# Reading the interface between a helical minibinder and a macro domain protein

The starting design was a 66-residue minibinder that laid two helices against a macro domain-containing protein from Anaerolineae. Every structure and binding outcome described here was computed, and none was measured.

Target sequence: MKVKVNKVTIQLVQEDILSLAVTAIVNSTDPNLHLNPTWLLRAGIKLQEAVNAIGWCDIGDAVITDAGDLPFQKIIHAVGPRWGEGSERGKLANATLACLRLAEEHHLRSLALPAISAGVLGYPLENCARTIITQIIDYTFENPRFLKLVIICLDNLTAMAVFQNELKVQVEQLKNAGEGEVTV

Starting binder: GKAELERMLAETEEQIVAVYERVVALKDEQHARGSDETRRQLDEANARLKELVEKRGRIKAALARQ

Structure prediction before any mutation:
Amino acid sequence: MKVKVNKVTIQLVQEDILSLAVTAIVNSTDPNLHLNPTWLLRAGIKLQEAVNAIGWCDIGDAVITDAGDLPFQKIIHAVGPRWGEGSERGKLANATLACLRLAEEHHLRSLALPAISAGVLGYPLENCARTIITQIIDYTFENPRFLKLVIICLDNLTAMAVFQNELKVQVEQLKNAGEGEVTV
Amino acid sequence: GKAELERMLAETEEQIVAVYERVVALKDEQHARGSDETRRQLDEANARLKELVEKRGRIKAALARQ
Repeated sequence: MKVKVNKVTIQLVQEDILSLAVTAIVNSTDPNLHLNPTWLLRAGIKLQEAVNAIGWCDIGDAVITDAGDLPFQKIIHAVGPRWGEGSERGKLANATLACLRLAEEHHLRSLALPAISAGVLGYPLENCARTIITQIIDYTFENPRFLKLVIICLDNLTAMAVFQNELKVQVEQLKNAGEGEVTV
Repeated sequence: GKAELERMLAETEEQIVAVYERVVALKDEQHARGSDETRRQLDEANARLKELVEKRGRIKAALARQ
């Protein structure tokens, strides 16, 4: 599923995020900035040393590093909330916004992100999709100069279906309200 | 030969994953209850991780020459 809202294309894919042809990808992580073991093996020690040098990132925020041996210009490390900790909608929205702003500040043309906080952290898929997609759509109205493509990369059919439905609903709402420039 | 290098690579990658899981656990412990002992253990685990990643690189270089 692919839609353009204002000057930004929003796309949903079900693929390995490390296989995507984008400028940067988001590592959904914890405040200690740990890496997925697959990412460590493919990216090498330089990525691990970069996150170690930063050390910490609060829930609801994000930091940026070079990508080591991974075929991207940058990695954005985003820390989403655990479901039930309190203020989790605001924290998830802030983590998503931080990724988008870091991408724009570093002149990145494309960004891929996972369903931040879904899975082990327990964020319900419908609420996760609503918060992430709302934040991305809202960001398109800030008129980014560099960021033109945002991919949400999902790892299962259930998550894909939930995100597709939510994106369809929000796009229809924009069209019905006559808000922004929307192309399907 | 190549088969032995491939076995060494797999073993080294398993060791990297195991040591990395320990680094994650020690980072969590250091944040919650920082101590000189935890800091020392974290430094040792990070050093071991770096050693294993460098070993992996040498094995991959040797495989590329087969």

Along the binder's first helix, Glu13 and Ile16 rested against target Leu41, and Val17 met target Pro37. Binder Tyr20 lay against target Leu35 and Leu40 and hydrogen bonded to the Leu35 backbone. Farther along, binder Val24 touched target His34, binder Lys27 and Asp28 hydrogen bonded to target Asn52 and Asn32 respectively, and binder His31 leaned on target Trp56.

From the second helix, binder Leu49 met target Leu40, while binder Lys50 and Val53 covered target Ile45. Lys50 also formed a salt bridge with target Glu49, and binder Arg56 reached target Leu41.

Each mutant carried a substitution in the template, meaning the best binder design up to that point.

## 1. p.Arg56Gln

The substitution p.Arg56Gln, in the second helix, gave a much better predicted binder. Arginine had lain against target Leu41 and hydrogen bonded to its backbone, whereas glutamine kept only the bond. A shorter, neutral side chain may have supplied that bond at a lower cost in flexibility, although the contacts alone did not explain so large a gain. This mutant became the template.

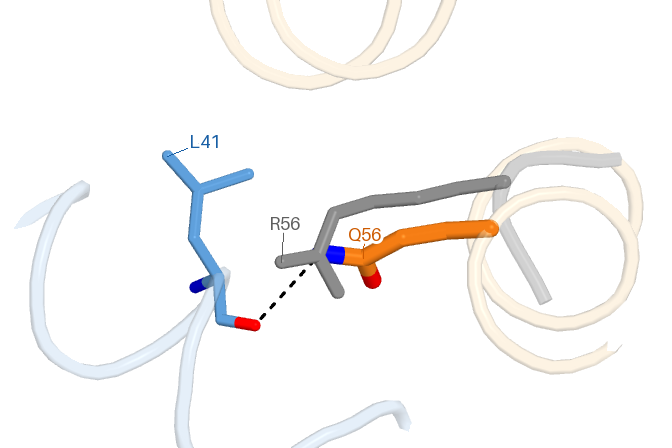
Close-up of p.Arg56Gln beside target Leu41, with the old side chain in gray, the new one in orange and the target in blue. Throughout, dashed lines are the polar contacts of just the one model drawn; the text goes by what most predictions agree on, which may be fewer bonds.

## 2. p.Glu13Ser

With p.Glu13Ser in the first helix, predicted affinity was far lower. Glutamate had rested against target Leu41, which serine only grazed. Glutamate carries its charge at the end of a short hydrocarbon stem, and that stem probably helped cover the leucine. The template kept Glu13.

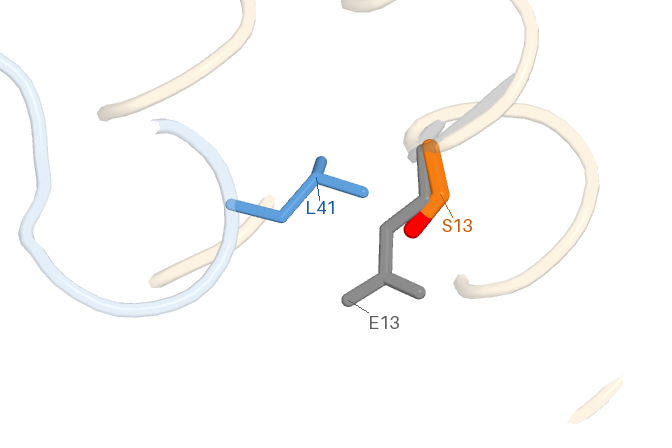
The p.Glu13Ser substitution next to target Leu41.

## 3. p.Asp28Met

Farther along the first helix, p.Asp28Met brought a large predicted loss. Aspartate had sat near the like charge of target Asp30, but it had also hydrogen bonded to target Asn32, which methionine scarcely reached. Elsewhere, binder Asn46 gained a hydrogen bond to target Asn52, and binder Leu49 moved from target Leu40 to Gln48. The bond to Asn32 apparently mattered more than relief from charge repulsion, and Asp28 stayed.

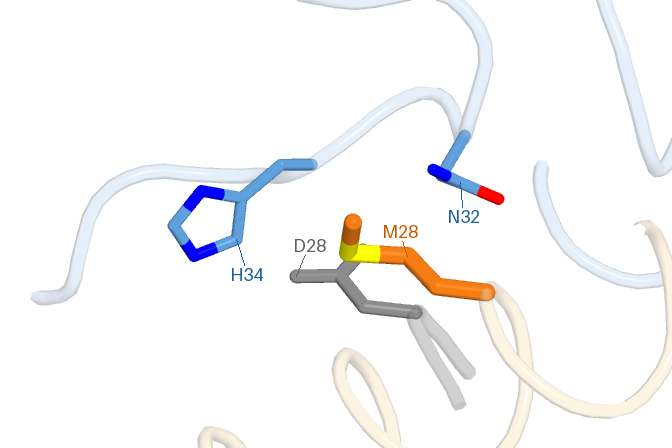
The site of p.Asp28Met, with target Asn32 and His34.

## 4. p.Lys50Phe

The second-helix mutant p.Lys50Phe was far inferior by the score. Lysine had suited this patch by laying its carbon chain on target Ile45 and pairing its positive tip with target Glu49. Phenylalanine could not be placed reliably, so its contacts were unknown. Losing the salt bridge was a plausible cause, and the lysine was retained.

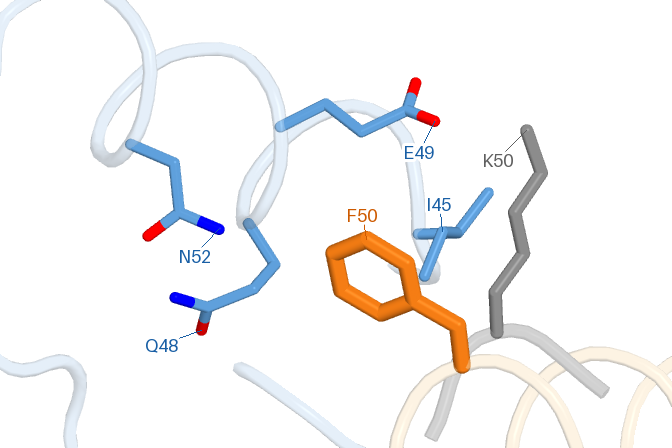
A view of p.Lys50Phe among target Ile45, Gln48, Glu49 and Asn52.

## 5. p.Gln56Val

Predicted affinity decreased sharply with p.Gln56Val. Glutamine, like arginine before it, had hydrogen bonded to the backbone of target Leu41, something a valine side chain cannot do. The modelled position of valine was uncertain, but the comparison suggested that this site favored a hydrogen bond donor. Gln56 remained in the template.

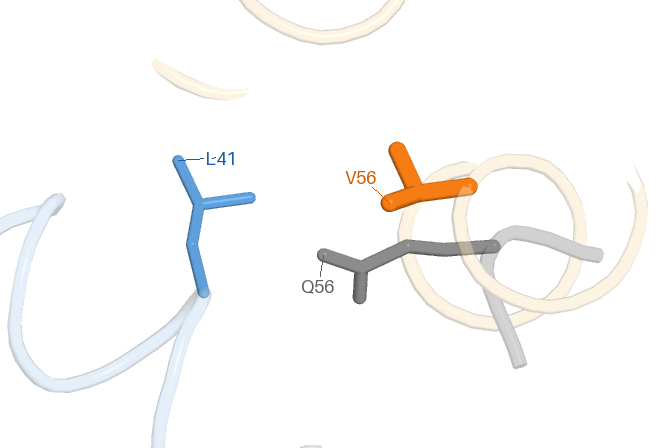
Target Leu41 alongside the binder's p.Gln56Val substitution.

## 6. p.Val24Ser

In the first helix, p.Val24Ser made a much poorer predicted binder. Valine had touched His34 in a target loop, and serine kept that contact while adding a backbone hydrogen bond to the same residue. The contacts therefore did not account for the loss, though the smaller side chain may have buried less of the histidine ring. The substitution was dropped.

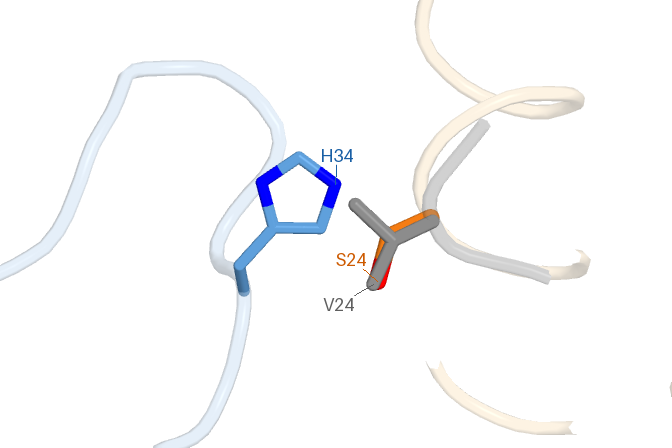
Close-up of p.Val24Ser with target His34.

## 7. p.Glu13Ala

The p.Glu13Ala mutant showed a large predicted loss. Like serine, alanine made only glancing contact with target Leu41, where glutamate had lain against it. Since a small polar residue and a small nonpolar one fared alike, the likely problem was insufficient reach. Glu13 again stayed in place.

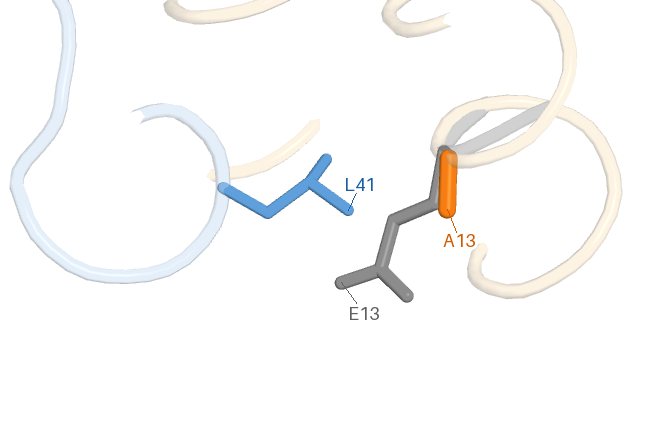
The p.Glu13Ala substitution shown with target Leu41.

## 8. p.Tyr20Leu

Predicted affinity was much lower after p.Tyr20Leu, midway along the first helix. Leucine still touched target Leu40 and also met target Pro37, but it lost both tyrosine's contact with target Leu35 and the hydrogen bond to that residue's backbone. Binder Leu49 also shifted from target Ile45 to Gln48. Tyrosine, which was kept, probably fitted because it offered a broad ring to the leucines and a hydroxyl to the loop backbone.

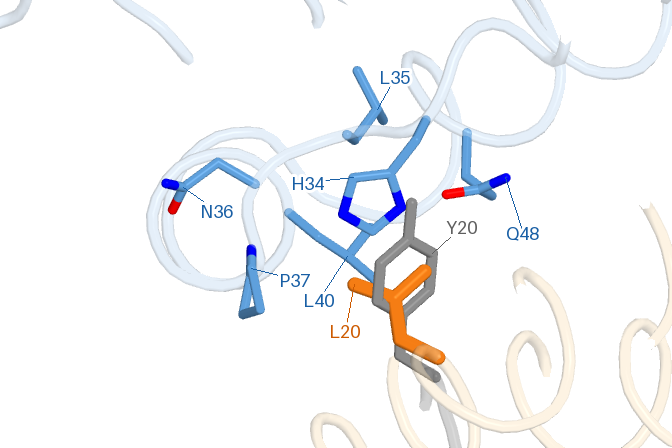
The site of p.Tyr20Leu, with target His34, Leu35, Asn36, Pro37, Leu40 and Gln48.

## 9. p.Val53Phe

In the second helix, p.Val53Phe produced a predicted gain. In the template, valine had covered target Gly44 and Ile45, and phenylalanine extended that coverage to target Leu40. Binder Leu49 lost its own contact with Leu40, while binder Val17 picked up target Pro37 and Leu41. Because glycine has no side chain, Gly44 plausibly left room for a ring between its hydrophobic neighbors. Phe53 joined Gln56 in the template.

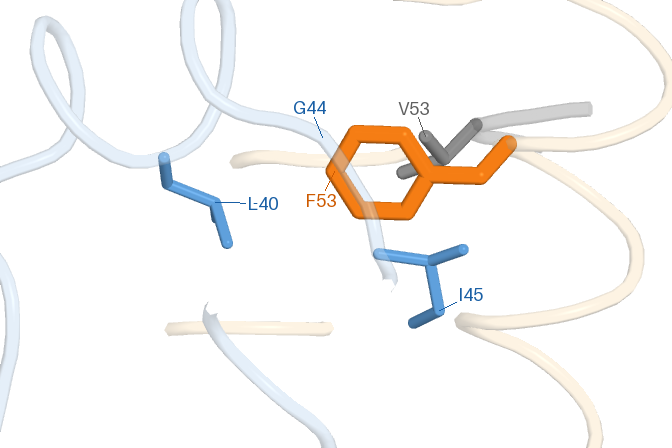
A view of p.Val53Phe against target Leu40, Gly44 and Ile45.

## 10. p.Glu21Asn

The first-helix substitution p.Glu21Asn left predicted affinity about the same. Neither glutamate nor asparagine held a consistent contact with the target, which probably explained why shortening the side chain and removing its charge mattered so little. The template was unchanged.

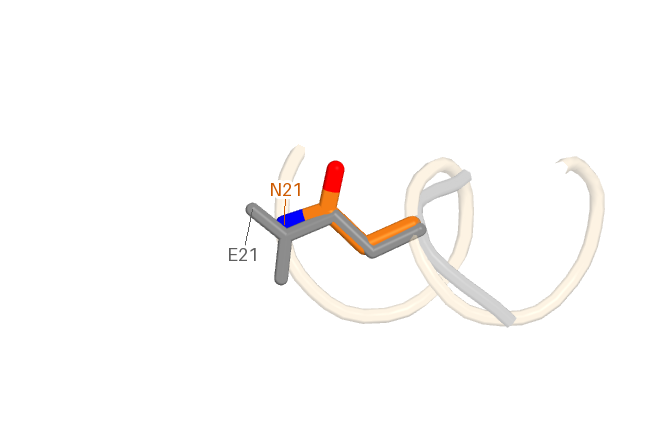
Close-up of p.Glu21Asn, with no target residue near enough to be drawn.

## 11. p.Leu49Gln

The second-helix mutant p.Leu49Gln was comparable to the template by the score. Glutamine preserved leucine's contact with target Ile45 and also touched and hydrogen bonded to target Gln48. Elsewhere, binder Tyr20 met target His34, binder Glu21 hydrogen bonded to it, and binder Asp28 no longer sat close to target Asp30. The new bonds may only have repaid the cost of taking polar groups out of water. Leu49 was retained.

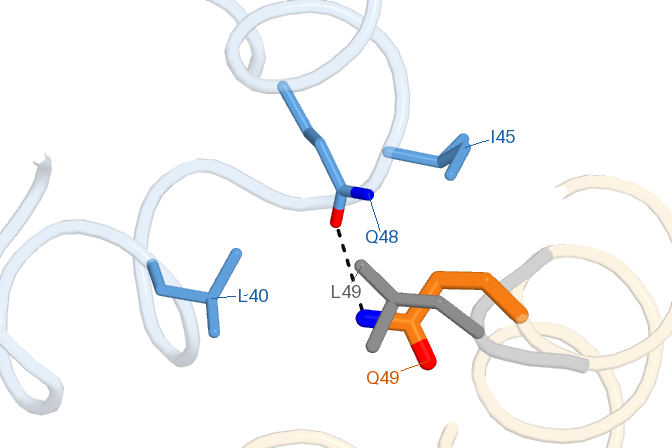
The p.Leu49Gln substitution among target Leu40, Ile45 and Gln48.

## 12. p.Val24Met

Predicted affinity increased with p.Val24Met. Valine had touched only target His34, whereas the longer methionine also reached target Asn32. Binder Tyr20 gained contact with His34 and binder Glu21 a hydrogen bond to it, binder Leu49 traded target Ile45 for Gln48, and binder Asp28 was no longer near target Asp30. Several of those shifts had accompanied p.Leu49Gln without benefit, so the added reach along the loop seemed the likelier cause. Met24 was carried forward.

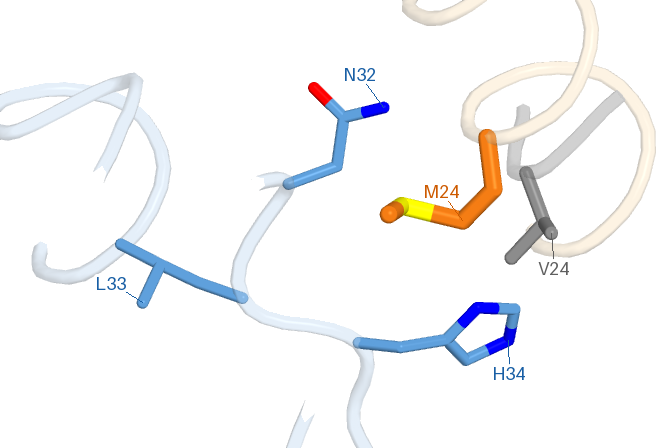
The site of p.Val24Met, with target Asn32, Leu33 and His34.

## 13. p.Met24Phe

At the same position, p.Met24Phe gave a poorer predicted binder. Phenylalanine kept methionine's contacts with target Asn32 and His34 and added target Asp30. A rigid ring may have fitted this polar loop less comfortably than a flexible chain, or shielded the aspartate from water without offering it a partner. The template kept Met24.

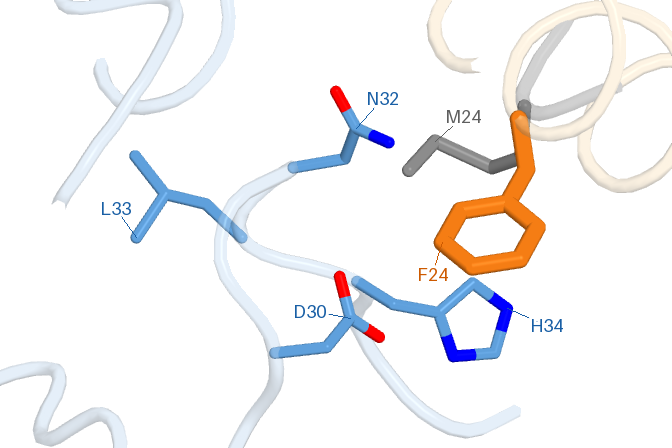
A view of p.Met24Phe beside target Asp30, Asn32, Leu33 and His34.

## 14. p.Glu21Ser

With p.Glu21Ser, predicted affinity was essentially unchanged. In this template glutamate had hydrogen bonded to target His34, while serine found no lasting partner on the target. That bond apparently contributed little, in keeping with the earlier tolerance of asparagine here. Glu21 stayed.

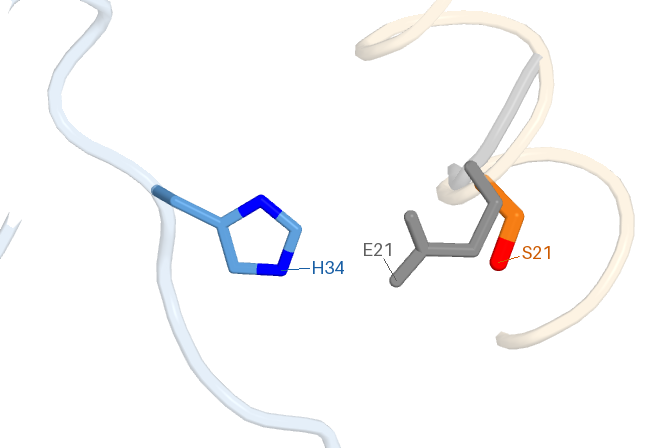
Close-up of p.Glu21Ser with target His34.

## 15. p.Met24Gln

The substitution p.Met24Gln brought neither a clear predicted gain nor a loss. Glutamine still lay against target His34, and it replaced methionine's packing against target Asn32 with a hydrogen bond to that residue's backbone. The two side chains are similar in length and flexibility, which suggested that these properties mattered more here than hydrophobicity. Met24 remained.

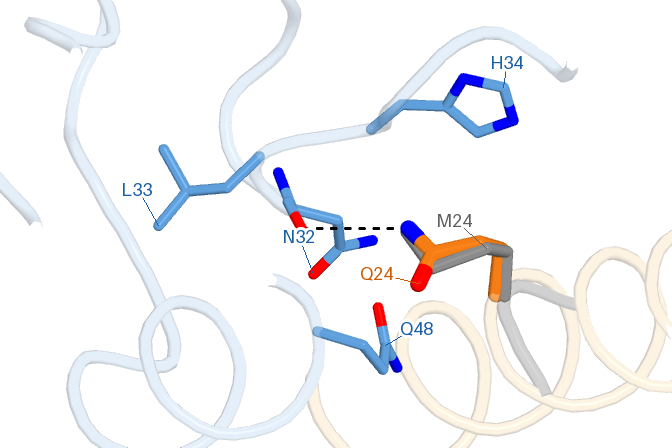
The p.Met24Gln substitution with target Asn32, Leu33, His34 and Gln48.

## The resulting design

The best design overall combined p.Val24Met, p.Val53Phe and p.Arg56Gln. It was a far better predicted binder than the starting design, and its interface was modelled with confidence.

Final binder: GKAELERMLAETEEQIVAVYERVMALKDEQHARGSDETRRQLDEANARLKELFEKQGRIKAALARQ

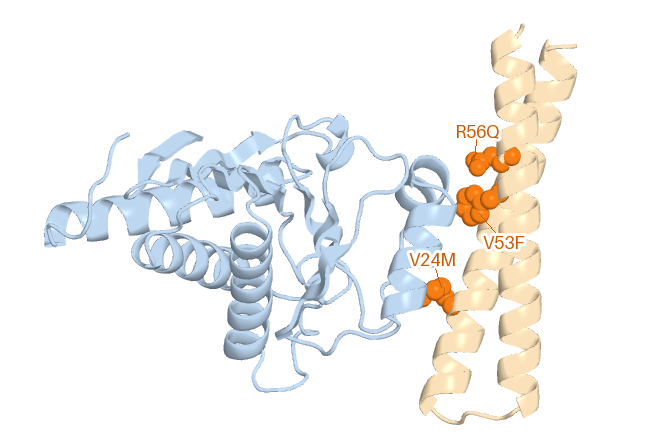
The whole final complex, with the target in pale blue, the binder in pale orange and the side chains that differ from the start as orange spheres.

## What the predictions favored

On the target's helical surface, the predictions favored generous coverage of Leu40, Leu41, Gly44 and Ile45. That meant an aromatic ring at binder position 53 and enough length at position 13 to reach Leu41, as glutamate had. Binder Lys50 combined nonpolar contact with a salt bridge to target Glu49. At binder position 56, glutamine was preferred to both arginine and valine, although its bond to Leu41 was not among the final design's contacts, leaving its role uncertain.

Along the target loop from Asn32 to Leu35, the predictions favored tyrosine at binder position 20, a long, flexible side chain such as methionine or glutamine at 24, and a hydrogen bonding partner for Asn32, such as aspartate, at 28. Binder positions 21 and 49 tolerated the polar replacements tried.

The binder changes to avoid, by these predictions, were shrinking positions 13 or 24, putting a rigid ring in place of Met24, and exchanging the polar groups at 20, 28, 50 or 56 for purely hydrophobic side chains.